The target was protein SlyX from Planctomycetia, or possibly one domain of it. Its binding site ran along a helical stretch where leucines and valines lie among charged and polar side chains, and the starting design was a 90-residue, three-helix minibinder.

Target sequence: MTPSDPPTDARRLTDLEERLTHLQHLLDQLNAVVLGQARQVERLERELANYVTAVERLAQSGLGEDLPHEKPPHY

Starting binder sequence: SSELRDLVEEAKERPADGKEMIQEMIEELRRAVRVIRERIRRGGGSDDDDEEAAEVEEAVRKAARIILEINRQMVRDIQRILRRIRDLDS

The two are predicted to dock like this:
Amino acid sequence: MTPSDPPTDARRLTDLEERLTHLQHLLDQLNAVVLGQARQVERLERELANYVTAVERLAQSGLGEDLPHEKPPHY
Amino acid sequence: SSELRDLVEEAKERPADGKEMIQEMIEELRRAVRVIRERIRRGGGSDDDDEEAAEVEEAVRKAARIILEINRQMVRDIQRILRRIRDLDS
């Protein structure tokens, strides 16, 4: 006689299926949170990229714009 | 100037892959749920299936904490850099 063969438990199977459905729902909710957070980060990253572009433009032309370029007098 | 350039370089070196890694973690957990469900439907449930579902549930709870903490840190880091750049620009 093998006690490792328990009878089928319809209530246990129902509870387990509901638990798995709950876990699937939690994972869907987590994915939605991740997507919303990615949108927030993307917005911030776009703003940061605008500053990076502006700094790089200034670096390329900074010699002409950082100094008052007037003809030096002859000595 | 050189301080602003250093901040810009810091901004460009930020890690880019957090979303993809998190989505892969979620998908792995989804796969684990599907495997248990398929096993139940094929041969009925057992105590091993209950234990495995509990392990997946704990992994989901851990993932939730990790995901929220990673995002808070990412948002904080970007906002810190933006604040410093705006202060220098003013």

All structures and binding outcomes here were computed, and none was measured in an assay. Each candidate carried edits to the binder and was compared with the parent sequence, the best design up to that point.

When D50N, A53S and A54L were introduced into the starting design, predicted binding was essentially unchanged. Binder position 50, in the third helix, traded a salt bridge with target R12 for a hydrogen bond to target R19. The new serine also bonded to that arginine, and the leucine lay against it. These gains may simply have offset the lost charge pair, and the edits were not kept.

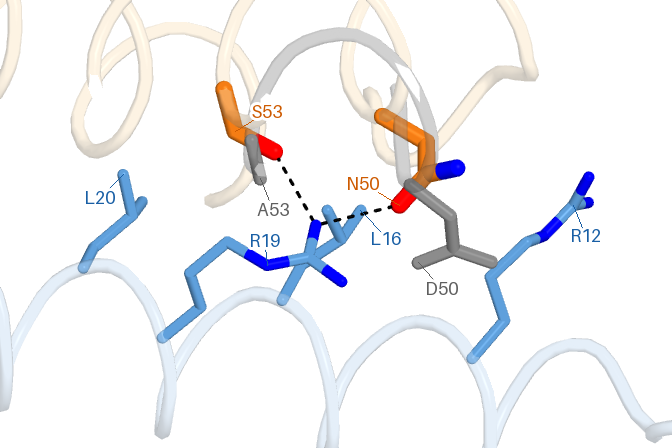
A53S and D50N near target R12, L16, R19 and L20, with old side chains gray, new ones orange and target residues blue. These views use one predicted model apiece and draw its polar contacts as dashes; a bond that most other predictions lack is treated as absent in the text.

What R30Y and R86K did was boost predicted binding. In the binder's second helix, R30 had touched target L27 and paired with target D28. Tyrosine kept L27, hydrogen-bonded to D28 and the target backbone, and reached target Q24 and N31, as suits a broad ring with a polar tip. Binder K86 retained the arginine's contacts with target E47 and Y51. Tyrosine thus seemed the likelier contributor, though it was not tested alone. This candidate became the parent sequence.

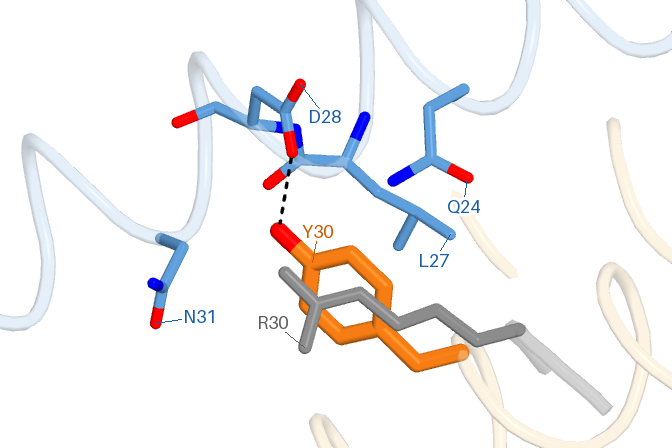
R30Y beside target Q24, L27, D28 and N31.

Once E20A, Y30Q and G45P were made, the modelled interaction was undermined. Glutamine kept only target L27, losing the tyrosine's hydrogen bonds. The loop proline gave up a backbone bond to target R12 while touching target D9, R12 and L13, and binder position 20 had no steady contact either way. Either loss could have mattered, and the parent sequence stayed.

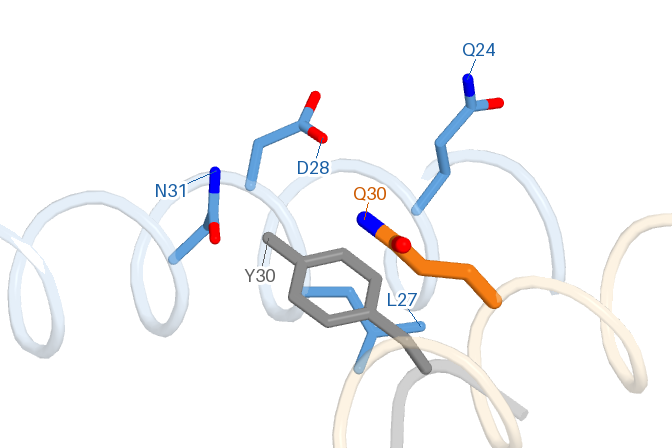
Y30Q beside target Q24, L27, D28 and N31.

Engineered into the parent sequence, L29I and M74W greatly loosened predicted binding, and the complex could not be modelled with confidence. Binder L29 had rested on target L27, and binder M74 on target V41. Isoleucine branches close to the backbone and tryptophan is bulky, so either might have fitted poorly. Both were dropped.

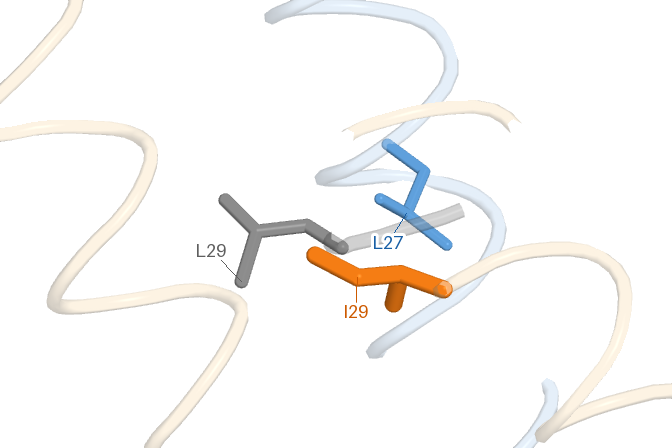
L29I beside target L27.

In the L4A, I26V and Q79M variant, the binder's predicted hold was about the same. Alanine only grazed target V55, valine drew back from target L30 and V34, and methionine took over the glutamine's contact with target L44. Trimming those hydrophobic contacts seemed tolerable in this combination, but nothing was carried forward.

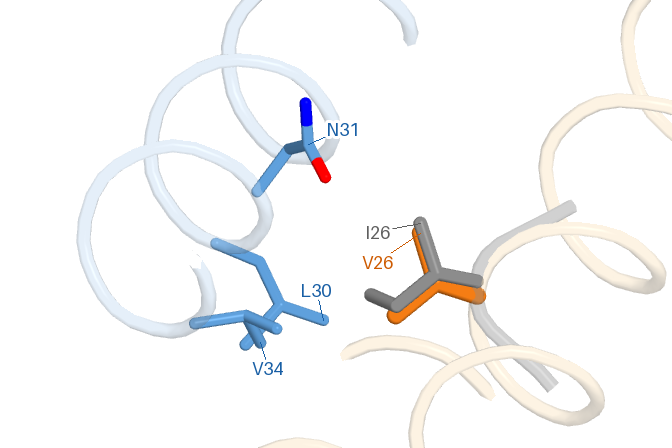
I26V near target L30, N31 and V34.

When V8M, L29I and M74I were introduced, predicted binding was severely weakened, with no reliable placement of the binder. The original side chains had covered target V52 and V55, L27, and V41, respectively. L29I recurred here, but so did an edit at binder position 74, leaving the cause unresolved. The candidate was discarded.

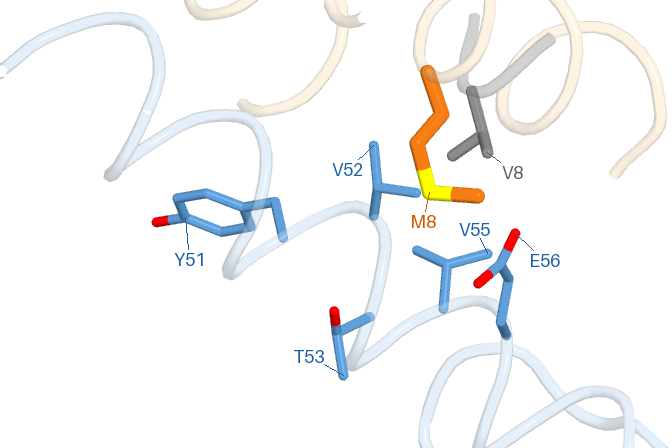
V8M, laid onto the earlier design's pose, near target Y51, V52, V55 and E56.

What E28R, G45P and N71V did was sharply reduce predicted binding, again leaving no trustworthy complex. Binder E28 had made no steady contact, whereas binder G45 had hydrogen-bonded to target R12 and binder N71 to target Q37. Proline restricts a loop and valine has no polar side-chain group, so both were plausible culprits. None was kept.

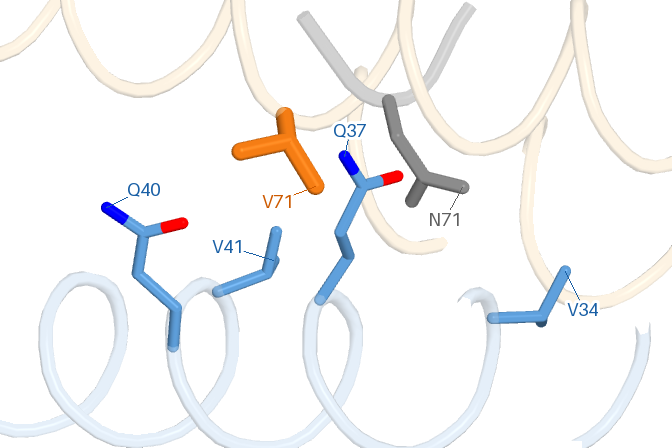
N71V, laid onto the earlier design's pose, near target V34, Q37, Q40 and V41.

Once I26L, N71H and D89L were made, the predicted interaction was strengthened. Leucine at binder position 26 kept target L30 and V34. Histidine lay against target Q37 and Q40, shifting the hydrogen bond to Q40. Near the binder's end, an aspartate that had merely brushed target E65 became a leucine covering target Y51 and V55. Both the polar ring and the longer hydrophobic surface may have helped, although binder M74 lost target V41. All three edits entered the parent sequence.

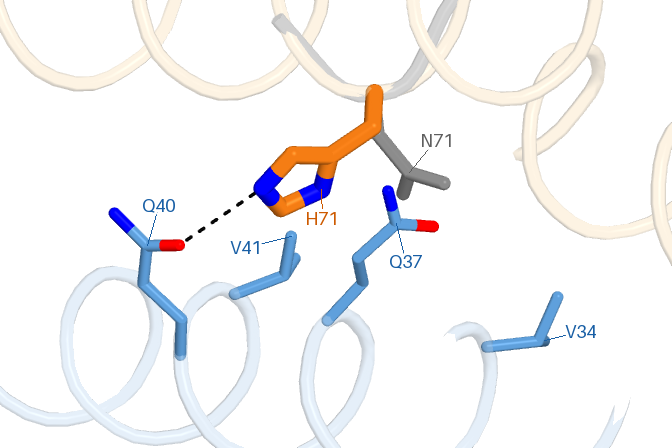
N71H near target V34, Q37, Q40 and V41.

Engineered into this parent sequence, A11F and L29I markedly loosened predicted binding. Phenylalanine, in the binder's first helix, still met target L48, and isoleucine still met target L27, so the contacts explained little. L29I had now accompanied another large loss, this time with binder M74 intact, which made it more suspect. The edits were set aside.

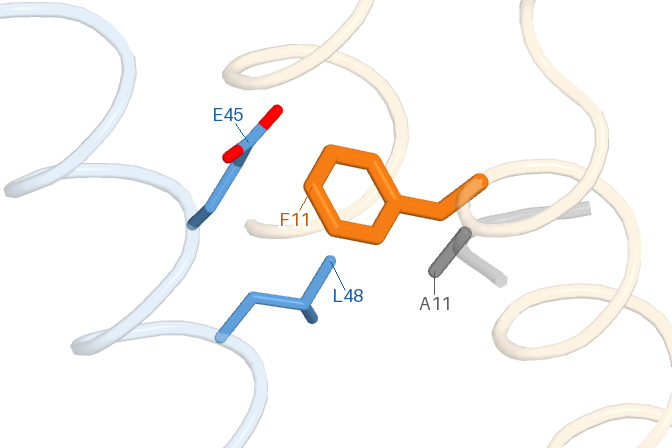
A11F near target E45 and L48, with the old binder laid onto the new pose.

In the D50E, A53L and I78L variant, the predicted hold was far weaker, and the binder sat differently. Binder D50 and A53 had engaged target R19. Glutamate instead paired with target R12, close to the like charge of target D9, while leucine 53 met target D9, R12 and L13. Binder position 78 moved from target L44 and L48 to Q37. Larger side chains beside R19 may have forced the slide, and the candidate was rejected.

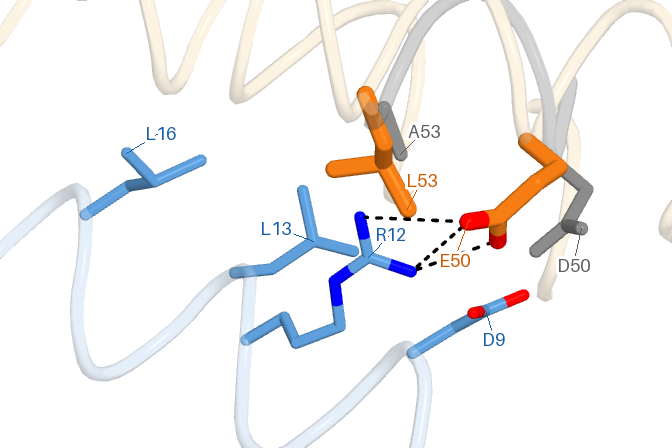
A53L and D50E near target D9, R12, L13 and L16, with the old binder laid onto the new pose.

When A11P and Q79N were introduced, predicted binding was greatly weakened. Proline lost target L48, and the shorter asparagine scarcely reached target L44. Salt bridges from binder K12 to target E56 and binder R14 to target E45 also vanished, suggesting that proline had disturbed the end of the first helix. Neither edit was retained.

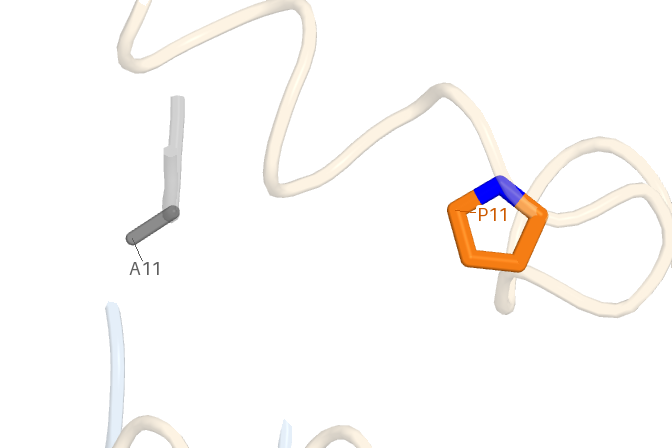
A11P, with the old binder laid onto the new pose and no target residue close enough to draw.

What S46V, D49A and L82I did was leave predicted binding about as it was. The loop valine leaned on target R12, alanine remained at the fringe of target L16, and isoleucine kept target E47, L48 and Y51. Binder K86 lost its salt bridge to target E47 with no evident net cost. The parent sequence stood.

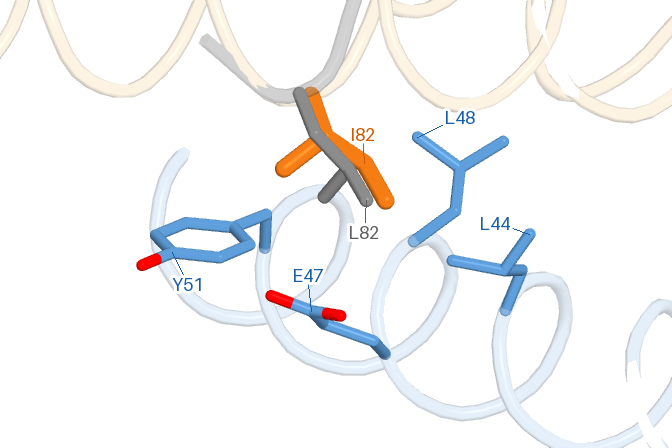
L82I against target L44, E47, L48 and Y51.

Once R37I and D47S were made, the modelled interaction was preserved. Binder R37 had touched target L20 and hydrogen-bonded to target Q24, both of which isoleucine only skimmed. Binder position 47 stayed marginal to target R12. The arginine's bond therefore looked dispensable, but the edits were not adopted.

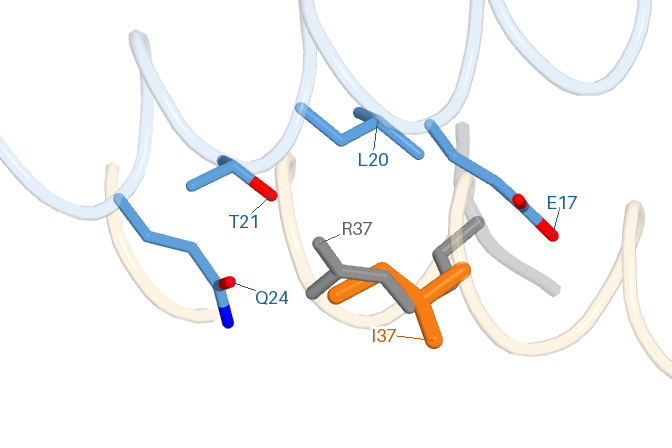
R37I near target E17, L20, T21 and Q24.

Engineered into the parent sequence, R5I, L29R and L82I preserved predicted binding. Binder position 5 stayed off the interface, and isoleucine 82 again kept the leucine's partners. Arginine 29 still lay against target L27, presumably through its flexible hydrocarbon stem. Any trouble with isoleucine there thus seemed more a matter of shape than of hydrophobicity. The parent sequence was unchanged.

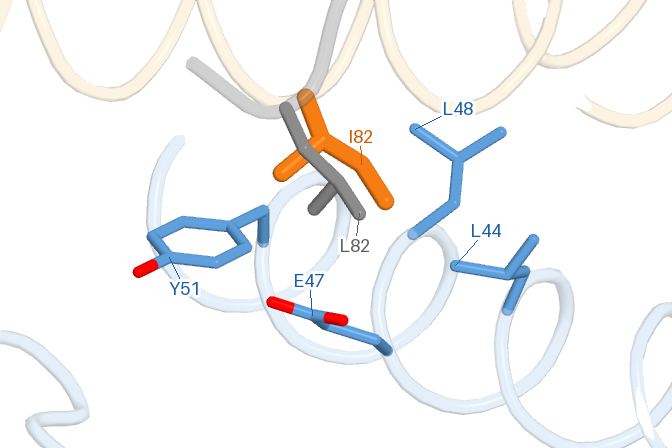
L82I among target L44, E47, L48 and Y51.

In the D50E and H71V variant, the predicted hold was much weaker, and no dependable complex emerged. Binder D50 had formed a salt bridge with target R19, and binder H71 a hydrogen bond with target Q40. Both substitutions had appeared in earlier large losses, so neither could be singled out, and both were dropped.

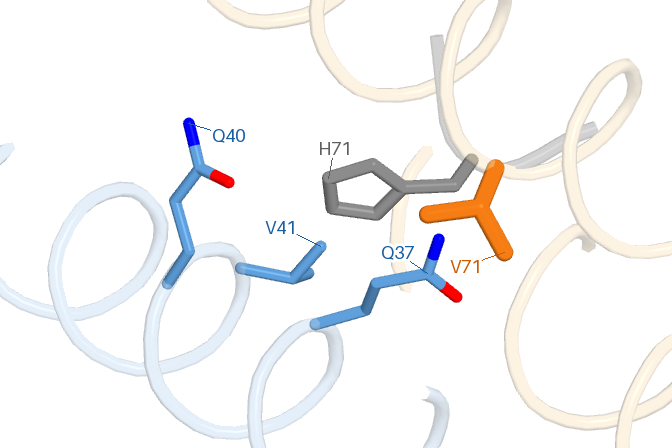
H71V, laid onto the earlier design's pose, near target Q37, Q40 and V41.

When Y30L, D47E and H71Y were introduced, predicted binding was drastically weakened, leaving the binder's placement uncertain. Leucine could not reproduce the tyrosine's side-chain bonding around target D28, and the new tyrosine may have been too long for the spot beside target Q37 and Q40. Binder D47 had been peripheral. This candidate was also discarded.

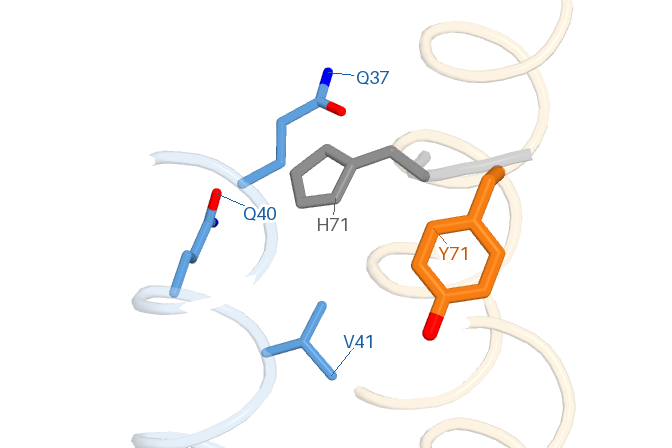
H71Y, laid onto the earlier design's pose, near target Q37, Q40 and V41.

What K19Q, I40F and V75F did was reduce predicted binding. Glutamine lost the salt bridge to target E45, and phenylalanine 40 shifted from target L16 and L20 to L13 and L16. Phenylalanine 75 added target Q40 to its L44 contact, but binder I67 lost target L30 and V34, perhaps because the rings held the helices apart. The edits were not kept.

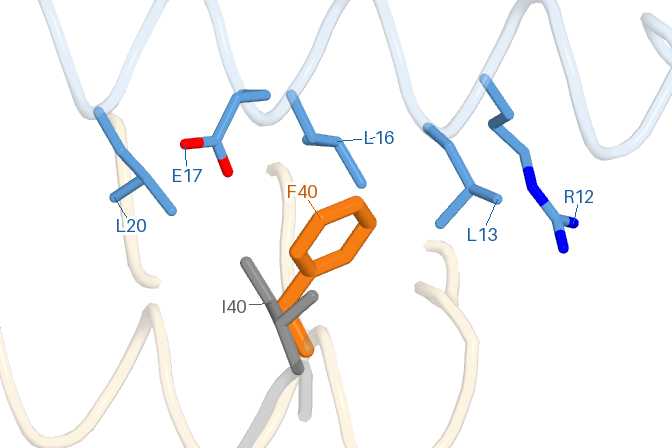
I40F near target R12, L13, L16, E17 and L20.

Once K19A, I40F and K86M were made, the predicted interaction was undermined. Alanine abandoned target E45, and phenylalanine again left target L20, touching L13, L16 and E17. Methionine kept target Y51 but could not pair with target E47. Since that pair had been lost harmlessly before, the first two edits were the likelier causes, though they could not be separated. The parent sequence remained.

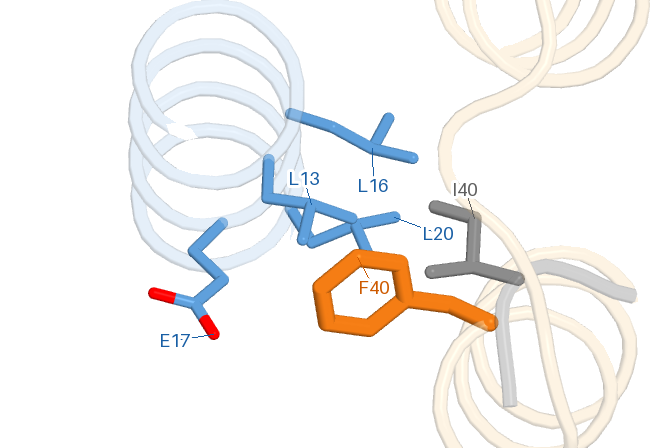
I40F near target L13, L16, E17 and L20.

The best design overall carried I26L, R30Y, N71H, R86K and D89L. It was predicted to bind far better than the starting design, with a confidently modelled interface.

Final binder sequence: SSELRDLVEEAKERPADGKEMIQEMLEELYRAVRVIRERIRRGGGSDDDDEEAAEVEEAVRKAARIILEIHRQMVRDIQRILRRIKDLLS

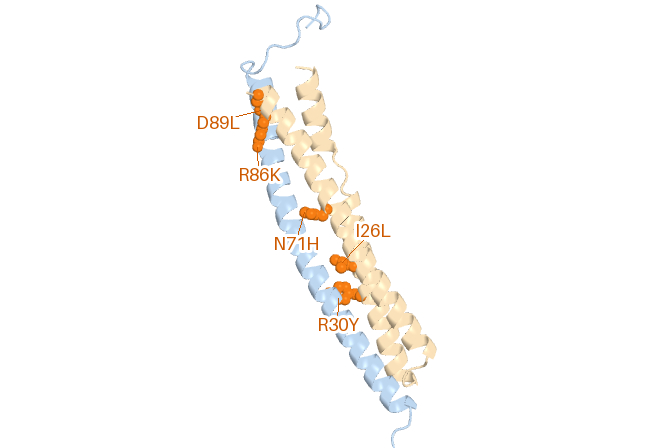
The whole final complex, with the target pale blue, the binder pale orange and side chains that differ from the start as orange spheres.

For this target, the predictions favored a long strip of moderately sized hydrophobic side chains. Binder I36 and I40 covered target L20; binder L26, L29, V60 and I67 covered target L27 through V34; and binder I78, L82, I85 and L89 covered target L44 through V55. Polar partners punctuated the strip: binder tyrosine 30 for target D28, histidine 71 for target Q40, lysine 19 for target E45, and a short polar residue at 50 for target R19.

Binder positions 37 and 82 tolerated isoleucine. The predictions disfavored candidates with isoleucine at 29, proline at 11 or 45, phenylalanine at 11 or 40, glutamate at 50, valine or tyrosine at 71, or a replacement for Y30, K19 or M74. Because edits always came in groups, each of these preferences remained an inference.